The surface covered by the binder combined helical segments, the loops beside them and a small stretch of strand, and it mixed hydrophobic side chains with polar and charged ones. It belonged to a KTSC domain-containing protein from Bacillaceae, and the binder was a 115-residue nanobody, numbered here sequentially along its chain. Nothing was tested at the bench: all structures and effects on binding were computed.

Target sequence: MTNRSDHVAGATINSVSYDEKTYTLYVKFDNNVTHIFHDIPSHIYVALSSQTVDDREQYYEEKLKGQFRSQIIDPNS

Starting nanobody: QVQLVESGGALVQPGGSLRLSCAASGFISKDDYLRWYRQAPGKEREWVAGMNVRISSTSYEDSVKGRFTISRDDARNTVYLQMNSLKPEDTAVYYCNVLSYLDYWGQGTQVTVSS

In the starting model, the nanobody's CDR1 lay against the target's Pro41, Gln67 and Phe68, CDR2 against Tyr23 and Asp39, and CDR3 against His43, Ile44 and Lys63. Framework residues Tyr37 and Trp47 also met the target's Gln67. Each variant was built on, and compared with, the best design so far, called the baseline. All mutations were in the nanobody.

The first variant, D31E+S59Y, changed Asp31 in CDR1, which grazed the target's Pro41 and His43, and Ser59 in CDR2, which grazed its Arg69. It was predicted to impair binding. No reliable pose emerged, so whether the larger side chains crowded the interface remained unknown.

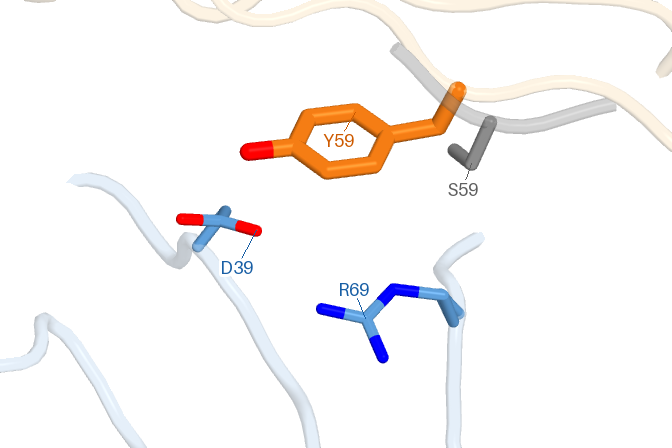
S59Y near the target's Asp39 and Arg69, with the old side chain gray, the new one orange and target residues blue. The close-ups each come from a single predicted structure, whose polar contacts are dashed; some don't hold up in repeat predictions, and the text doesn't count them.

D31W+N52M+S57V altered Asp31 again, along with Asn52 and Ser57 of CDR2, both hydrogen-bonded to the target's Asp39. Predicted affinity fell sharply. The variant could not be placed with confidence; surrounding a carboxylate with bulkier nonpolar groups may have been costly.

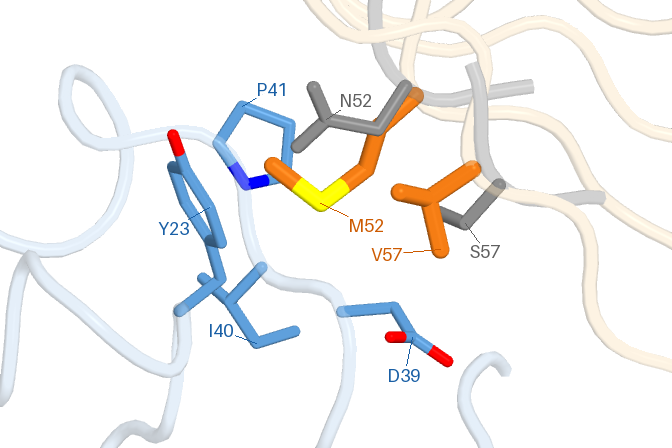
N52M+S57V with the target's Tyr23, Asp39, Ile40 and Pro41.

In Y33F+Y101S+D103A, Tyr33 of CDR1 had rested on the target's Pro41 and Phe68, while in CDR3 Tyr101 had met His43 and Asp103 had formed a salt bridge with Lys63. The variant came out behind in the prediction. Its pose was uncertain, but removing both a ring and a charge from CDR3 was a plausible cause.

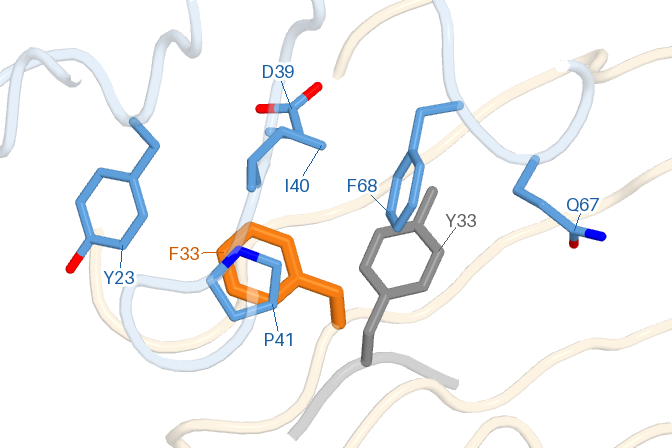
Y33F with the target's Asp39, Pro41, Gln67 and Phe68.

R54F+I55D+L99N replaced Arg54 and Ile55 of CDR2, both against the target's Tyr23, and Leu99 of CDR3, which touched Ile44 and bonded to His43 through its backbone. The combination was predicted to be strongly deleterious. No dependable complex resulted, perhaps because polar groups now faced hydrophobic partners at positions 55 and 99.

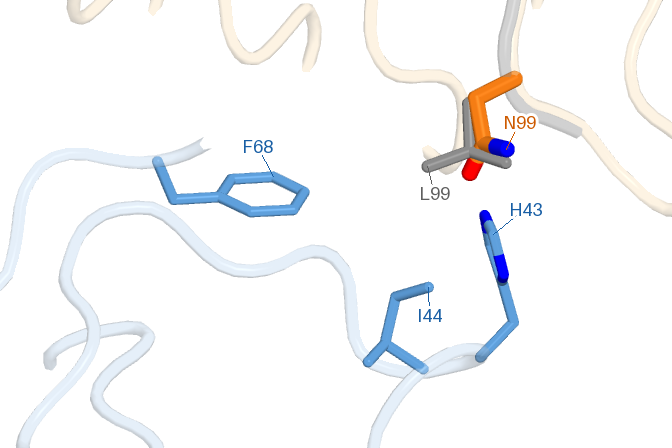
L99N, superposed on the baseline pose, with the target's His43, Ile44 and Phe68.

D31N+R54S removed the charges from the peripheral Asp31 and from Arg54, beside the target's Tyr23. Predicted affinity fell. The binding mode was unresolved, though serine would offer the aromatic ring much less surface than arginine.

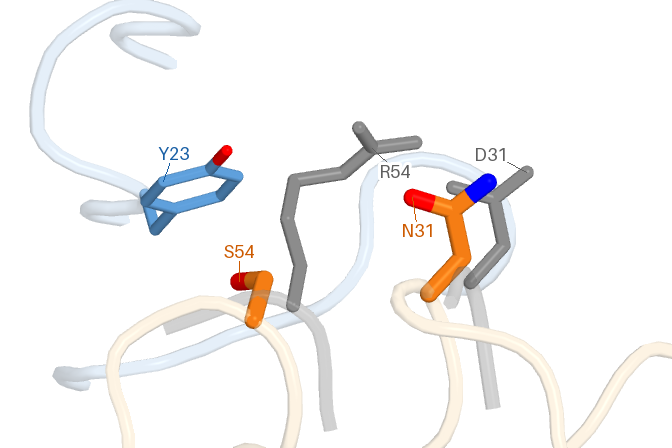
D31N+R54S with the target's Tyr23.

Y33D+S100T exchanged Tyr33, on the target's Pro41 and Phe68, and Ser100 of CDR3, in marginal contact with His43. This pair was predicted to impair binding. The model settled on no clear pose, and burying an aspartate beside nonpolar residues may have contributed.

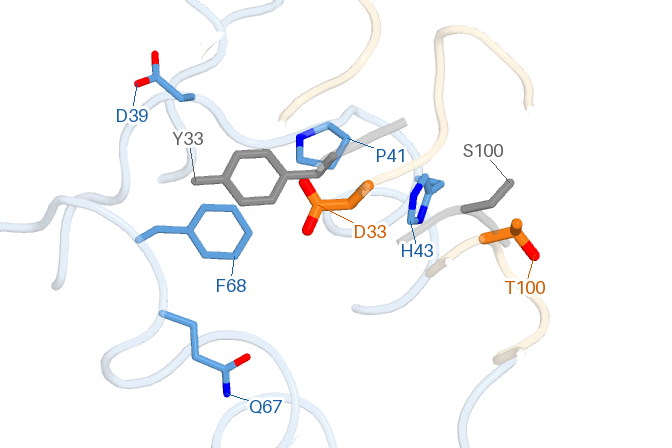
Y33D+S100T with the target's Pro41, His43, Gln67 and Phe68.

L34M+R54A+S56G shortened Arg54, next to the target's Tyr23, and changed Leu34 in CDR1 and Ser56 in CDR2, neither of which made a steady contact. It came out behind in the prediction. With no trustworthy pose, lost packing could not be distinguished from altered loop shape.

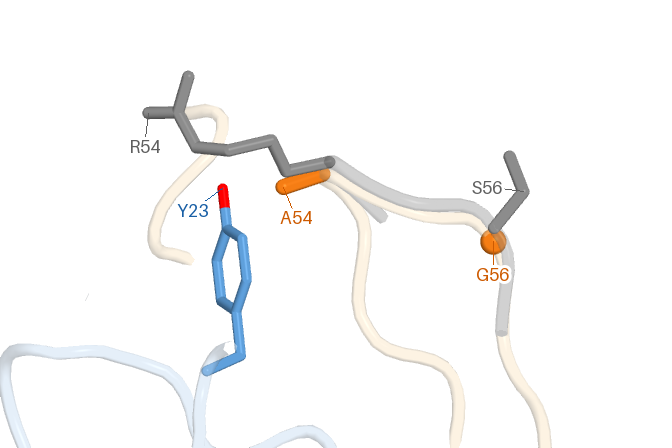
R54A+S56G with the target's Tyr23.

R35Y+R54I paired another substitution at Arg54 with one at Arg35 of CDR1, a hydrogen-bond partner of the target's Gln67. Predicted affinity dropped steeply. The complex was poorly defined, and tyrosine probably could not reproduce the flexible reach and hydrogen bonding of arginine.

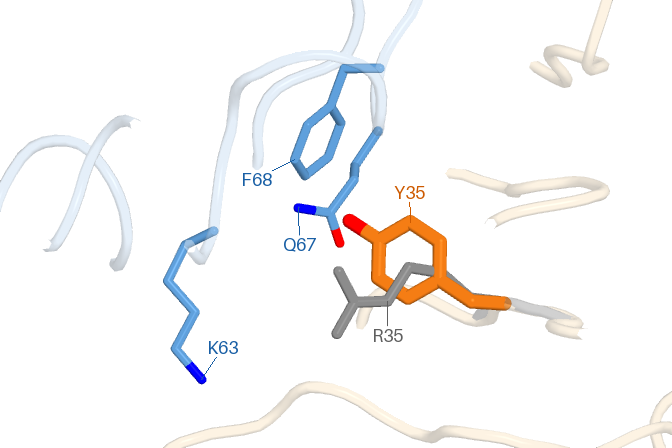
R35Y, superposed on the baseline pose, with the target's Lys63, Gln67 and Phe68.

Y33S+R35L+S59P changed Tyr33, Arg35 and Ser59, which together faced the target's Pro41, Gln67, Phe68 and Arg69. It was predicted to impair binding severely. No convincing pose was found; leucine cannot hydrogen-bond through its side chain, and proline may have distorted the strand at position 59.

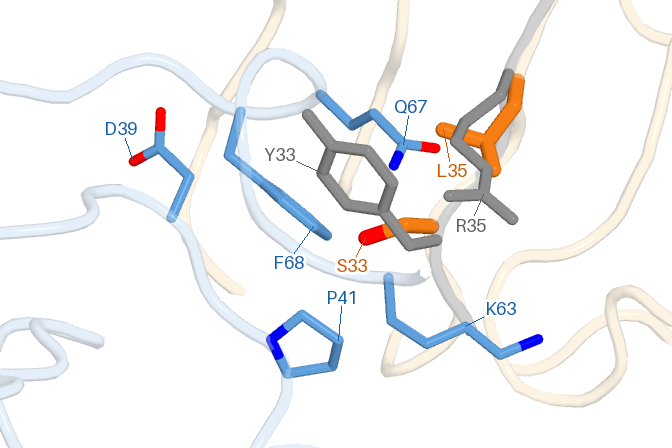
Y33S+R35L, superposed on the baseline pose, with the target's Pro41, Lys63, Gln67 and Phe68.

I55P+S57A+S59N lay wholly in CDR2, where Ile55 had touched the target's Tyr23, Ser57 had bonded to Asp39, and Ser59 had brushed Arg69. The variant came out far ahead in the prediction and became the baseline. In a shifted pose, Pro55 contacted the target's Tyr23 and Asp39, Ala57 stayed against Asp39, and Asn59 met Gln67. The nanobody's Asp31 and Asp32 engaged the target's His43, and its Tyr33 moved from Pro41 to Ile44. Proline may have stiffened the loop into a better fit, although no mutation was tested alone. The serine's hydrogen bond was evidently dispensable in this setting.

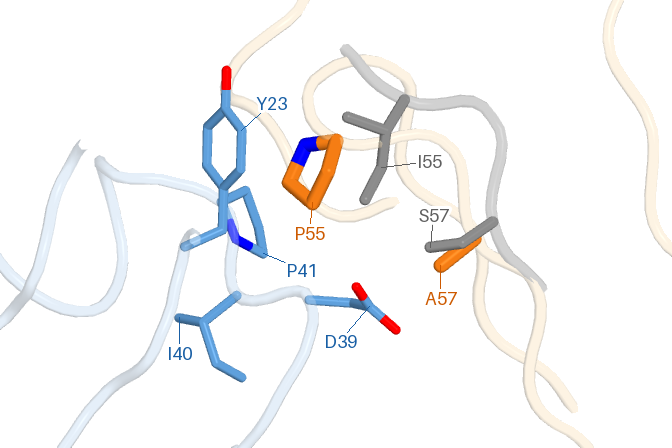
I55P+S57A with the target's Tyr23, Asp39, Ile40 and Pro41, the earlier binder superposed on the new pose.

Y33M+L99I+Y101W was made on this baseline. There, Tyr33 touched the target's Ile44 and Phe68 and hydrogen-bonded to Gln67, Leu99 touched Ile44 and Lys63, and Tyr101 touched His43 and Val46. Predicted affinity fell substantially. Trp101 kept its predecessor's partners, but Met33 lost the target's Gln67, Ile99 lost Ile44, and the nanobody's Asp31 and Asp32 let go of His43. Branching close to the backbone may have suited position 99 poorly.

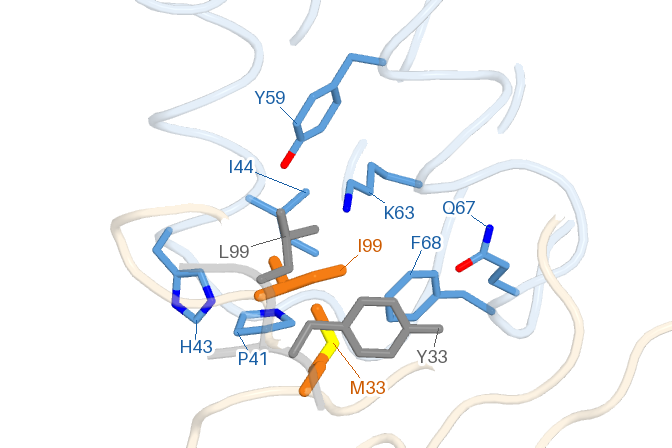
Y33M+L99I with the target's Pro41, His43, Ile44, Lys63, Gln67 and Phe68.

P55I+N59S+Y101F reverted Pro55, on the target's Tyr23 and Asp39, and Asn59, on Gln67, and removed the hydroxyl from Tyr101, on His43 and Val46. It was predicted to be deleterious. The pose moved again: Ile55 retained only the target's Tyr23, Ser59 returned to Arg69, and Phe101 hardly reached His43. The reversions probably undid part of the improved CDR2 fit.

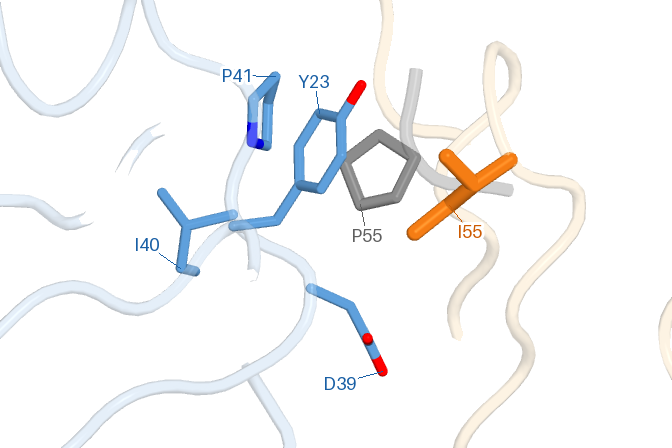
P55I with the target's Tyr23, Asp39, Ile40 and Pro41.

R35V+R54I replaced Arg35, now bonded to the target's Gln67 and the backbone of Glu62, and Arg54, still against Tyr23. The variant finished well behind in the prediction. It had no well-defined pose, and the hydrogen bonds of Arg35 seemed to outweigh any repulsion from the target's nearby Lys63, although Arg54 had changed too.

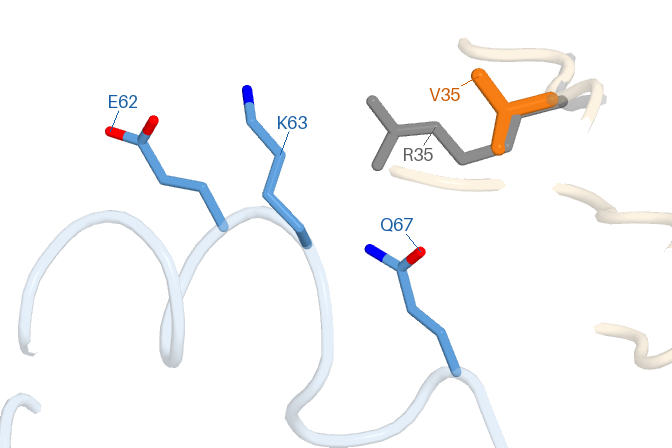
R35V, superposed on the baseline pose, with the target's Glu62, Lys63 and Gln67.

D31L+Y33M substituted Asp31, against the target's His43, and Tyr33, among Ile44, Gln67 and Phe68. Predicted affinity declined. Leu31 bonded to the target's His43 through its backbone and Met33 lay on Pro41, Ile44 and Phe68, but the nanobody's Asp32 lost its bond to His43. The added hydrophobic surface apparently brought too little in return.

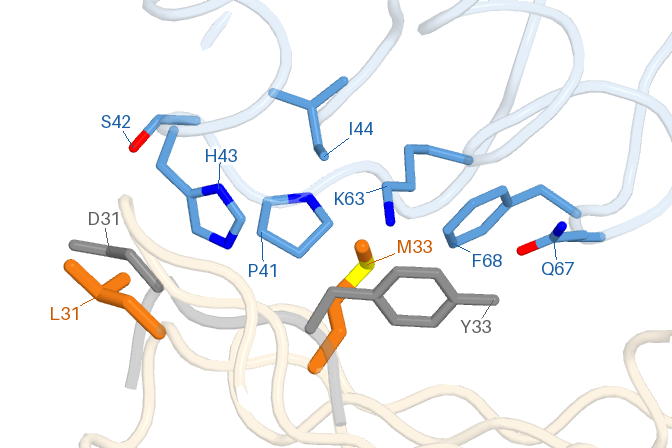
D31L+Y33M with the target's Pro41, His43, Ile44, Gln67 and Phe68.

D32L+Y33A+Y101I changed Asp32 of CDR1, hydrogen-bonded to the target's His43, together with Tyr33, on Ile44, Gln67 and Phe68, and Tyr101, on His43 and Val46. It was predicted to impair binding. Leu32 leaned on the target's His43, Ala33 made only slight contacts, and Ile101 touched Val46 and Thr52 but left His43. Losing an aromatic partner for the histidine was one possible reason.

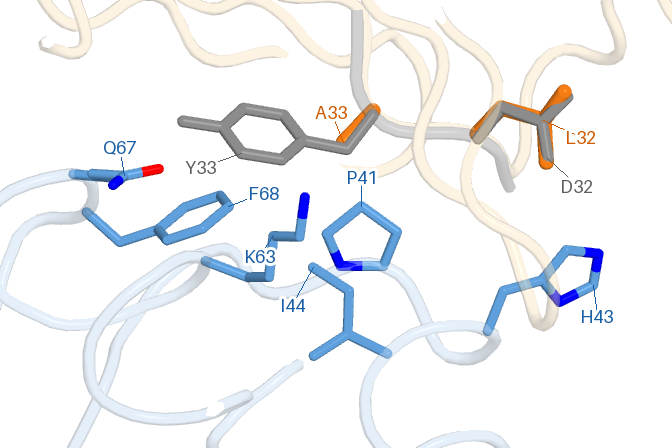
D32L+Y33A with the target's Pro41, His43, Ile44, Gln67 and Phe68.

D32A+Y33G truncated the same CDR1 pair, which had bonded to the target's His43 and Gln67, respectively. It was predicted to improve binding and was carried forward as the baseline. Both new residues only skimmed the target's His43. However, the backbone of the nanobody's Asp31 now bonded to that histidine, and its Arg35 exchanged the backbone of the target's Glu62 for that of Lys63. The contacts alone did not explain the gain; a smaller, more flexible CDR1 may have let its neighbours settle better.

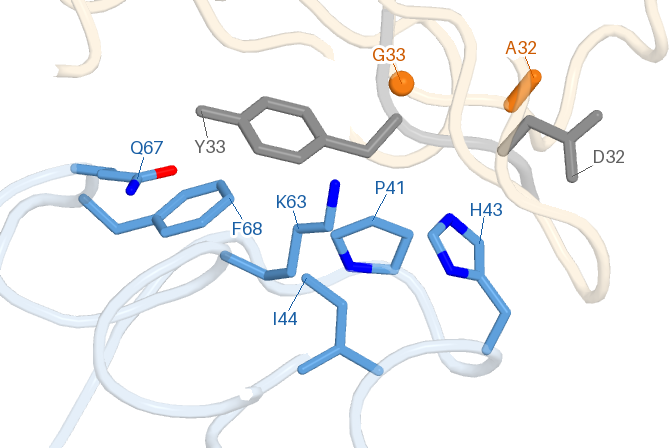
D32A+Y33G with the target's Pro41, His43, Ile44, Gln67 and Phe68.

V53A+P55I+S56G altered CDR2, where Pro55 now spanned the target's Tyr23, Asp39, Ile40 and Pro41, and Val53 and Ser56 had no lasting contacts. Predicted affinity fell markedly. Ile55 kept the target's Tyr23 and Asp39 but lost Ile40 and Pro41, and the nanobody's Leu99 lost its backbone bond to His43. Exchanging proline for isoleucine beside a new glycine probably loosened the loop.

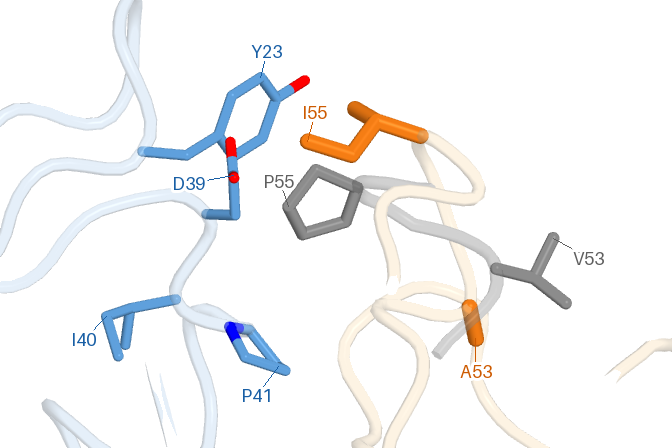
V53A+P55I with the target's Tyr23, Asp39, Ile40 and Pro41.

The best design overall therefore carried D32A+Y33G+I55P+S57A+S59N. It was predicted to bind far better than the starting nanobody, with moderate confidence in the modelled interface.

Final nanobody: QVQLVESGGALVQPGGSLRLSCAASGFISKDAGLRWYRQAPGKEREWVAGMNVRPSATNYEDSVKGRFTISRDDARNTVYLQMNSLKPEDTAVYYCNVLSYLDYWGQGTQVTVSS

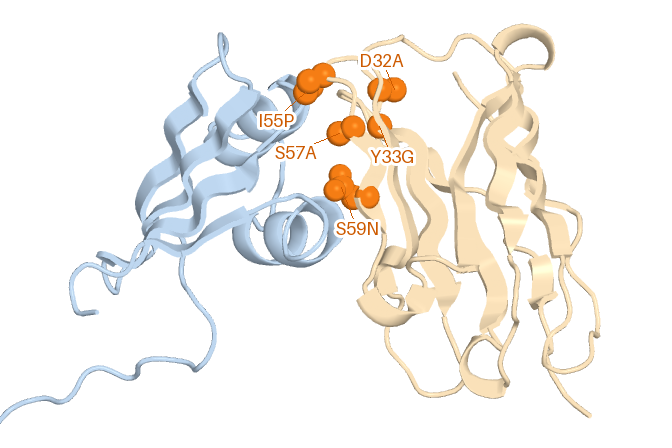
The final complex, with the target pale blue, the binder pale orange and side chains that differ from the start as orange spheres.

Taken together, the predictions favored a compact CDR2 against the target's Tyr23 and Asp39 to Pro41, with proline at binder position 55, alanine at 57 and Asn52 retained. The target's His43 was held by backbone hydrogen bonds from binder residues 31, 99 and 100, with leucine at 99 and tyrosine at 101 supplying packing. Around the target's Glu62, Lys63 and Gln67, the favored binder residues were a long hydrogen-bond donor in Arg35, an acid in Asp103 for the salt bridge, aromatic Tyr37 and Trp47, and polar Asn59. Positions 32 and 33 did best as alanine and glycine together. The predictions argued against replacing Arg35 or Arg54, returning position 55 to isoleucine, enlarging position 31, or changing Leu99 or Tyr101. Because mutations always came in groups, each of these preferences remained an inference.